Tuning a minibinder against GL19501

The target, GL19501 from Drosophila persimilis (possibly one domain of it): MYAASFPDEVAKLINIDIAGPTVRGIKRIAEGTGKALDKFLDYETLPESKQPCYSYDEMIKLVLDAYDGSVDEASVKILMQRGMRHNPTKDGYLFARDLRLKVSLLGMFTAEQTLAYARQIRCKVLNIRGTPGMKFETPQVYADVIATLKENAAHVVYVEVPGTHHLHLVTPERVAPHINHFLRDQ

The starting design, a 68-residue minibinder: QRVSADDDQPVVEVEDASLEYDGLSVRASADDDDDLVVVLYAGPEPDEENALPFTVPKSLKRVVITIG

Here is the predicted structure of the unmutated complex.
């Protein structure tokens, strides 16, 4: 989003496995907004001592279910290394960050908004796509964003790299060379 | 999140596009050529096993990296 908001300030943009803000279908956004707001309100009033405490396996399952098949268990375990903390009193785990951040649907964009942001990008762009990478609810939107970048940005480098959606965490050695080459290229 | 070694060095903006990270840890320093050496970690603390290193040439004023 920064590069679309301040197009004259950004020299280069690098996107890893995504092409812009995460997009959900308009129907799913409308149906999920009430549930997301209810979760947000429930979490806002909980003191830390009363927050849910889960076993490690329960935490992994919760995160897998929340992503609805978009990530695998290996990627979730990496994410949760830093997203959990042990509760020694209850012998379980808590989310380490504000629980309100887990209600991510509130920050997601429609396809129209994502394409509008893509049209504003003027710099050179590197887009690294994992294979299989992220499972998009609307795969055509990803393709449309790449096409929009190619129409408007100074230059677009698109590469495919073997890996999951979190390939920058799991296999950084597959990602870093593309980033370094792109940053040095004129 | 924004990182730079000094006021006159390149600035790197790091965006968590999916809002799934609990902060991103970033180290940055200038090398012998005044390029910005950046190491990005997924999470609030460095973990060398999951480090993503890259170098920003000093000629670039601002670079944005977006991670999903």
């Amino acid at each position: 989003m920064y590069a679309a908001s301040f197009p004259d300030e950004v020299a280069k943009l690098i996107n890893i496995d995504i092409a812009g803000p995460t997009v959900r279908g308009i129907k799913r956004i409308a149906e999920g907004t009430g549930k997301a707001l209810d979760k947000f309100l429930d979490y806002e009033t909980l003191p830390e001592s009363k927050q849910p405490c889960y076993s490690y396996d329960e935490m992994i399952k919760l995160v897998l279910d929340a992503y609805d098949g978009s990530v695998d268990e290996a990627s979730v375990k990496i994410l949760m290394q830093r997203g959990m903390r042990h509760n020694p009193t209850k012998d379980g785990y808590l989310f380490a960050r504000d629980l309100r951040l887990k209600v991510s649907l509130l920050g997601m964009f429609t396809a129209e908004q994502t394409l509008a942001y893509a049209r504003q990008i003027r710099c050179k762009v590197l887009n690294i796509r994992g294979t299989p990478g992220m499972k998009f609810e609307t795969p055509q939107v990803y393709a449309d964003v790449i096409a929009t970048l190619k129409e408007n940005a100074a230059h677009v480098v698109y590469v495919e790299v073997p890996g999951t959606h979190h390939l920058h965490l799991v296999t950084p050695e597959r990602v870093a060379p593309h980033i370094n080459h792109f940053l040095r290229d004129q | 999140q924004r990182v730079s070694a000094d006021d006159d060095q390149p600035v790197v903006e790091v965006e968590d596009a999916s809002l799934e990270y609990d902060g991103l840890s970033v180290r940055a320093s200038a090398d012998d050529d005044d390029d910005l050496v950046v190491v990005l970690y997924a999470g609030p603390e460095p973990d060398e096993e999951n480090a993503l290193p890259f170098t920003v040439p000093k000629s670039l004023k601002r670079v944005v990296i977006t991670i999903g």

The binder's last strand pairs with the target's strand at Lys12 to Ile16. The preceding binder strand lies against the target helix bearing Ile179 and Leu183, while binder loops reach toward target Ile78, Arg82, Arg97 and His168. All structures and changes in binding here come from computation, not measurement.

1. Q: Binder Glu13 rests on target Tyr2, and binder Asp22 forms a salt bridge with target Arg97. With E13D and D22E, which binds more strongly, variant or starting design?

A: The starting design, by a wide predicted margin. The variant has no reliable pose. Both changes preserve charge, so side-chain length may matter, but their effects can't be separated.

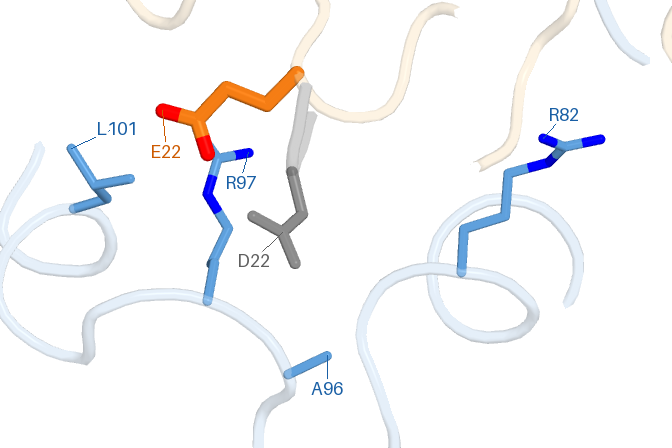
D22E overlaid on the earlier pose near Arg82 and Arg97, with the old side chain gray, the new one orange and target residues blue. These views use one predicted model apiece and draw its polar contacts as dashes; the text goes by what most predictions agree on, which may be fewer bonds.

2. Q: Binder Asp22 pairs with target Arg97, and binder Pro44 lies against target Arg82. Where does a variant with D22P and P44E land?

A: Above the starting design in predicted binding, so both changes are kept. Pro22 gives up the salt bridge to nestle against target Arg82 and Gly83, while the Glu44 backbone hydrogen-bonds to target Gln81. Binder Tyr21 shifts from target Leu79 and His168 to Arg97. The loops probably fit better, though neither change can take sole credit.

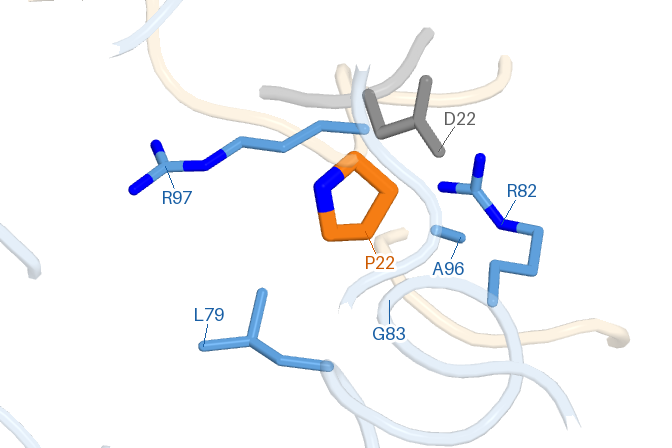
D22P with target Arg82, Gly83 and Arg97.

3. Q: Binder Asn50 touches target Ile78. With N50H, does the binder hold on any differently?

A: Yes, it is predicted to hold on better, and this becomes the best design so far. His50 keeps Ile78 and adds target Ser75 and Leu169. Its ring likely covers this partly hydrophobic patch more fully than a small amide does.

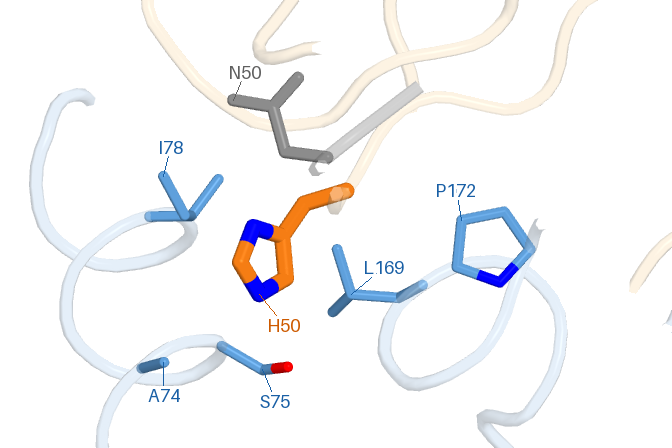
N50H with target Ser75, Ile78 and Leu169.

4. Q: Binder Glu49 grazes target Leu169, Val170 and Pro172, and binder Pro53 sits on target Ala176. How do E49R and P53L alter the interaction?

A: They leave the modelled interaction about the same, and neither is kept. Arg49 stays peripheral, which may explain why reversing the charge matters little. Leu53 only brushes target Ala176 and Asn180.

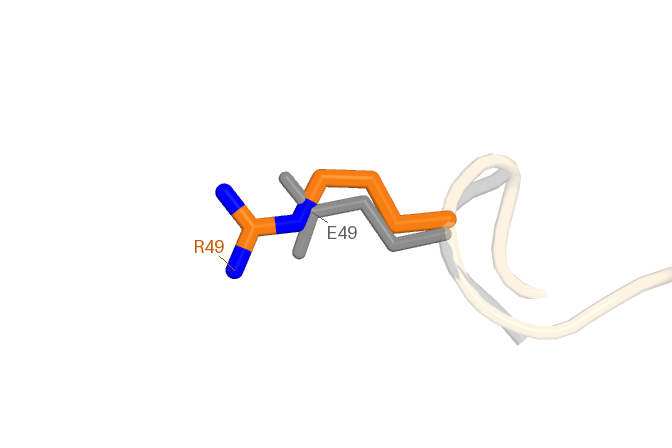
E49R, with no target residue close enough to draw.

5. Q: The backbone of binder Ala42 hydrogen-bonds to target Arg82, and binder Leu52 contacts target Pro172, Val175, Ala176 and Ile179. Which binds more strongly, the best design so far or a variant with A42S and L52V?

A: Neither; they look equivalent in the prediction, so both changes are dropped. Ser42 loses the bond. Val52 trades Val175 and Ile179 for target His168, suggesting that a smaller hydrophobic residue can still find useful packing.

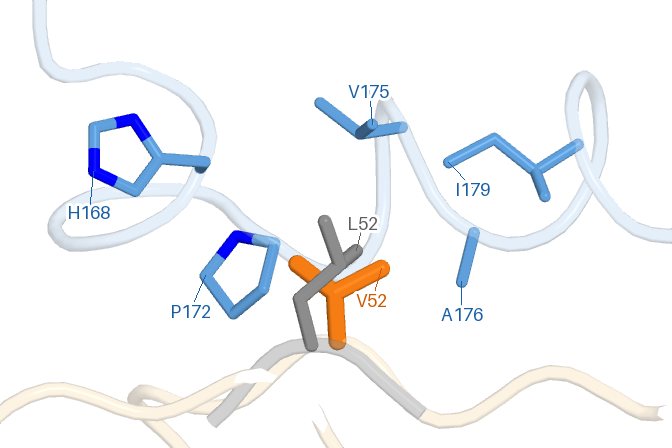
L52V with target His168, Pro172, Ala176 and Ile179.

6. Q: Binder Tyr41, in a strand, has only glancing contact with target Arg82. Where does Y41Q land relative to the best design so far?

A: Below it in predicted binding, and it is set aside. Gln41 is just as distant, but binder Ser25 and Gly43 lose their hydrogen bonds to Arg82. The tyrosine may support the binder structure that presents those groups.

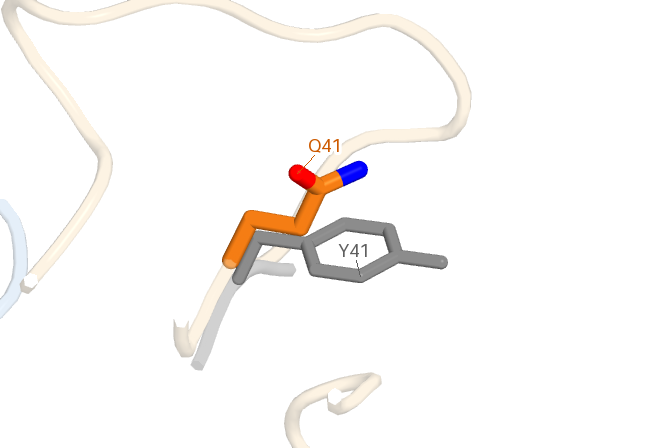
Y41Q, with no target residue within drawing range.

7. Q: Binder Val56 skims target Leu183. Binder Val64, in the pairing strand, contacts target Tyr2, Val10 and Leu13. Do V56W and V64W change the binder's hold?

A: Yes, the predicted hold is far weaker, so both are discarded. No trustworthy pose emerges. One or both bulky tryptophans may crowd the interface or disturb the binder's fold.

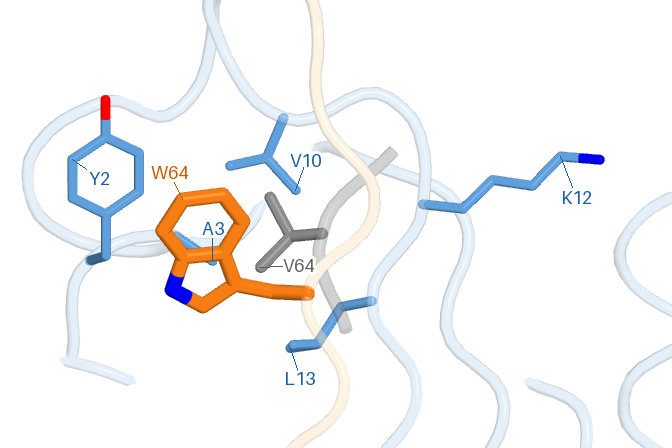
V64W with target Tyr2, Val10 and Leu13.

8. Q: Binder Tyr41 lies just within reach of target Arg82, and binder Glu44 touches and hydrogen-bonds to target Gln81. How do Y41R and E44D alter the interaction?

A: The modelled interaction is diminished, and the pair is dropped. Asp44 keeps the backbone bond and gains a salt bridge to Arg82, while Arg41 makes no lasting contact. Given the Y41Q result, losing the tyrosine is the likelier cause.

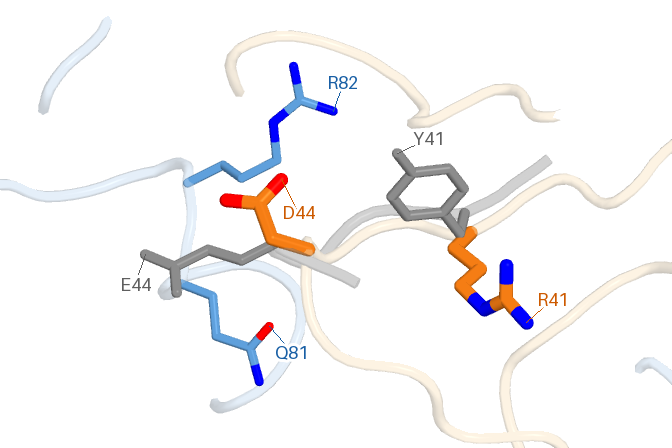
E44D and Y41R with target Gln81 and Arg82.

9. Q: Binder Glu15 hydrogen-bonds to the backbone of target Met1 and Tyr2, and binder Glu49 sits loosely near target Leu169. How does a variant with E15M and E49D rank against the best design so far?

A: They are predicted to bind about equally, so nothing is carried forward. Met15 touches Met1 without the hydrogen bonds, and Asp49 stays on the fringe. Bonds to a potentially mobile chain end may be worth little.

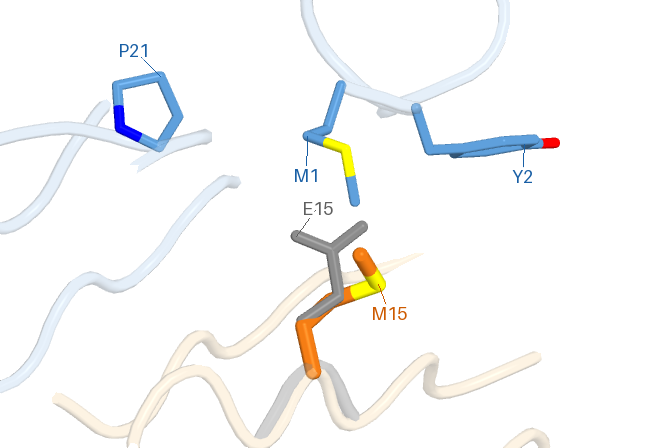
E15M with target Met1 and Tyr2.

10. Q: Binder Val64 contacts target Tyr2, Val10 and Leu13, and its backbone pairs with target Lys12 and Ile14. Where does V64Y land?

A: On par with the best design so far in the prediction, and valine stays. Tyr64 retains the backbone bonds and Leu13 contact, while binder Lys61 and Arg62 gain backbone bonds to Val10. The pairing seems able to adjust around a ring, so bulk at 64 alone may not explain the tryptophan result.

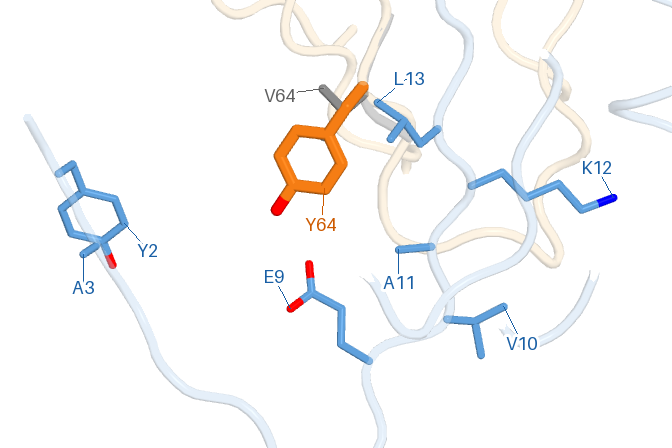
V64Y with target Val10, Lys12 and Leu13.

11. Q: Binder Phe54 lies against target Ile179 and Leu183. With F54H, does the binder hold on any differently?

A: Yes, it is predicted to lose much of its hold, so phenylalanine stays. The variant cannot be placed with confidence. Histidine is also a flat ring, but its polar nitrogens probably suit these greasy side chains poorly.

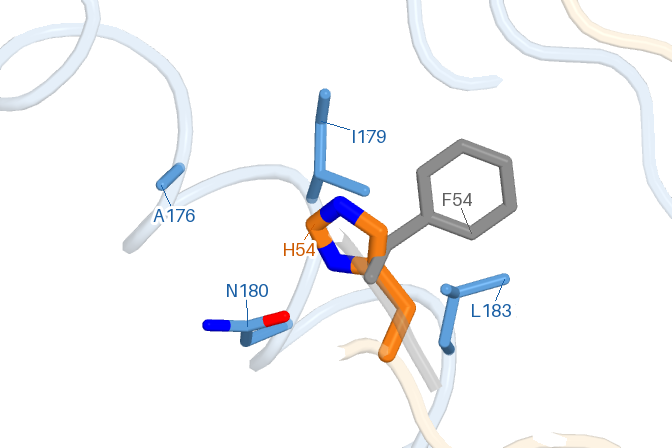
F54H with target Ile179 and Leu183.

12. Q: Binder Arg62 forms a salt bridge with target Glu9, touches target Tyr2 and Val10, and bonds backbone to backbone with target Ala11. How does R62Y alter the interaction?

A: The predicted interaction is essentially unaltered, and the change is not kept. Tyr62 loses Glu9 but preserves the rest, suggesting that packing and backbone pairing can suffice without the charge.

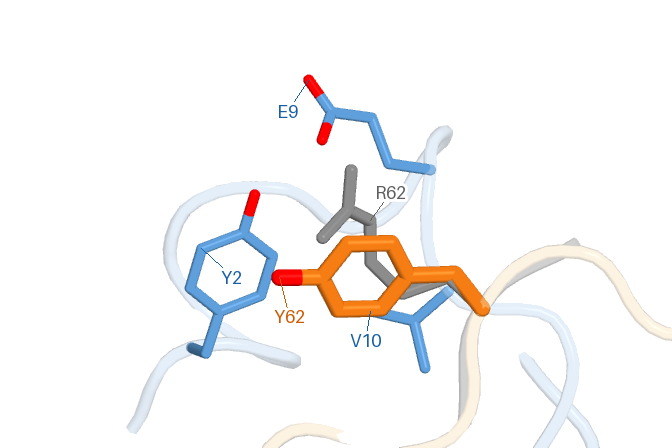
R62Y with target Tyr2, Glu9 and Val10.

13. Q: Binder His50 contacts target Ser75, Ile78 and Leu169, while binder Arg62 pairs with target Glu9. Which binds more strongly, a variant with H50W and R62F or the best design so far?

A: The best design so far is predicted to be much stronger, and it stands. Trp50 leaves Ser75 and reaches target His168 and Pro172. Phe62 loses the salt bridge and target Val10 but keeps its backbone bond. Since tyrosine is tolerated at 62, an oversized Trp50 is the main suspect, though it is never tested alone.

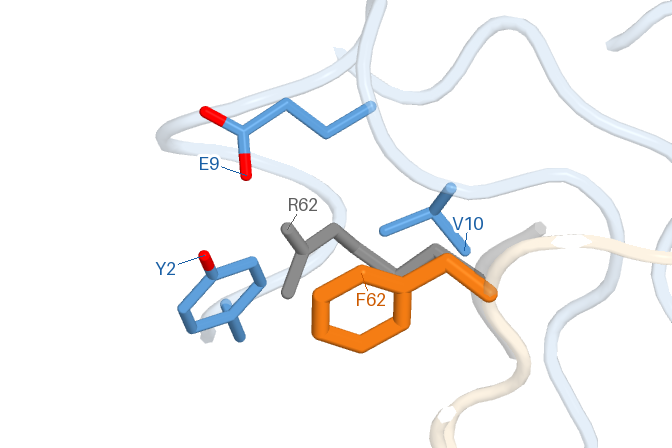
R62F with target Tyr2, Glu9 and Val10.

14. Q: The backbone of binder Gly43 hydrogen-bonds to target Arg82. Where does G43A land?

A: Below the best design so far in predicted binding, so glycine remains. Ala43 touches target Ile78 and Gln81 but loses the bond, and binder Tyr21 shifts back to target Leu79 and His168. Glycine may allow a loop shape that even a methyl group disrupts.

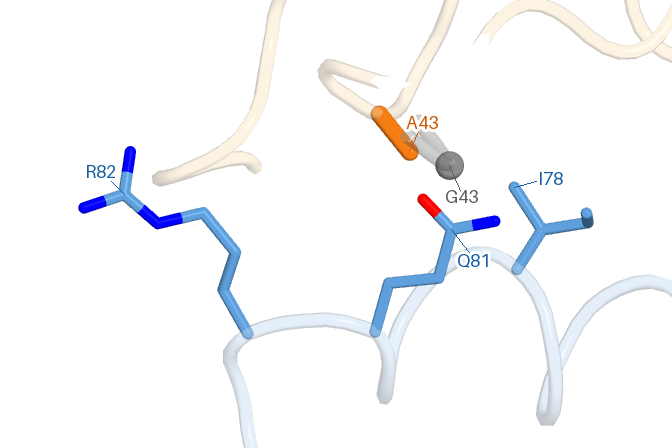
G43A with target Ile78, Gln81 and Arg82.

15. Q: In the best design so far, binder Ala17 has no consistent target contact. Does A17D change the binder's hold?

A: Not really; the predicted hold is as before, and the change is dropped. Asp17 hydrogen-bonds to the backbone of target Thr22, a gain perhaps offset by the cost of shedding water.

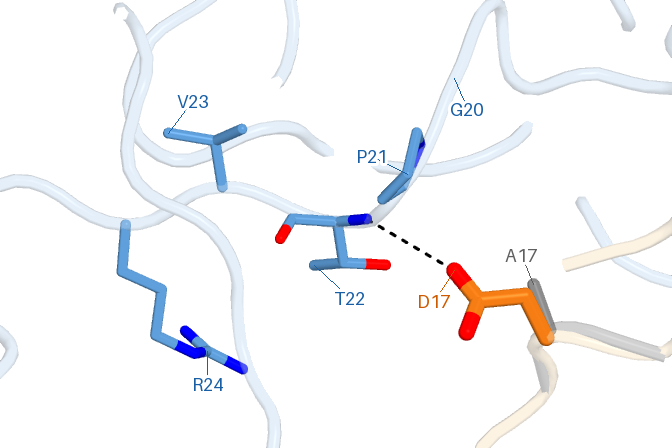
A17D with target Pro21, Thr22 and Val23.

16. Q: Binder Glu44 touches target Gln81 and bonds to it through the backbone. How does E44D alone alter the interaction?

A: It makes no clear predicted difference, and glutamate stays. Asp44 loses the packing but retains the backbone bond. This supports Y41R as the source of the earlier pair's decline.

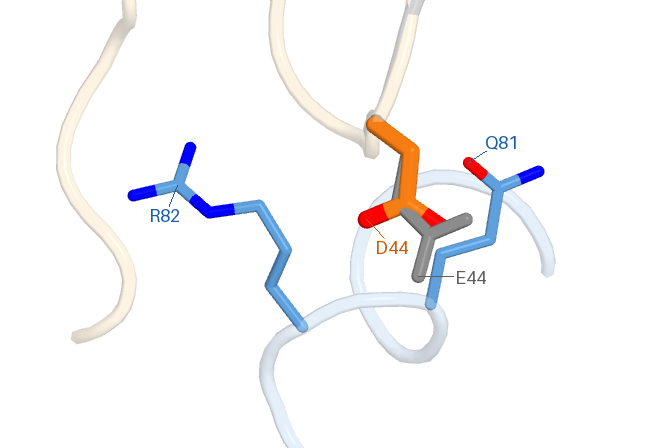
E44D with target Gln81 and Arg82.

The best design overall carries D22P, P44E and N50H, and is predicted to bind far better than the starting design: QRVSADDDQPVVEVEDASLEYPGLSVRASADDDDDLVVVLYAGEEPDEEHALPFTVPKSLKRVVITIG

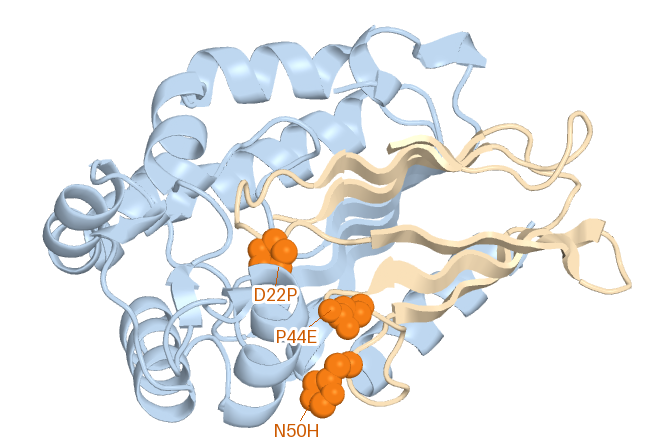
The final complex, with the target pale blue, the binder pale orange and the changed side chains as orange spheres.

What does this target want? The predictions favor a binder strand at 62 to 66 that pairs with the target's backbone, beside hydrophobic side chains on the target helix: phenylalanine at 54 against Ile179 and Leu183, and leucine or perhaps valine at 52. They favor histidine at binder 50, against target Ser75, Ile78 and Leu169. Around target Gln81 and Arg82, they favor binder Pro22 together with an acidic residue at 44, glycine at 43 and a supporting Tyr41.

Binder positions 15, 17, 49 and 53 appear tolerant, and 62 and 64 each accept tyrosine. The predictions argue against a polar ring at 54, replacing Tyr41 with glutamine or arginine, and adding a side chain at 43. They also disfavor the tryptophan variants and the E13D and D22E pair, although those changes are only tested in combination.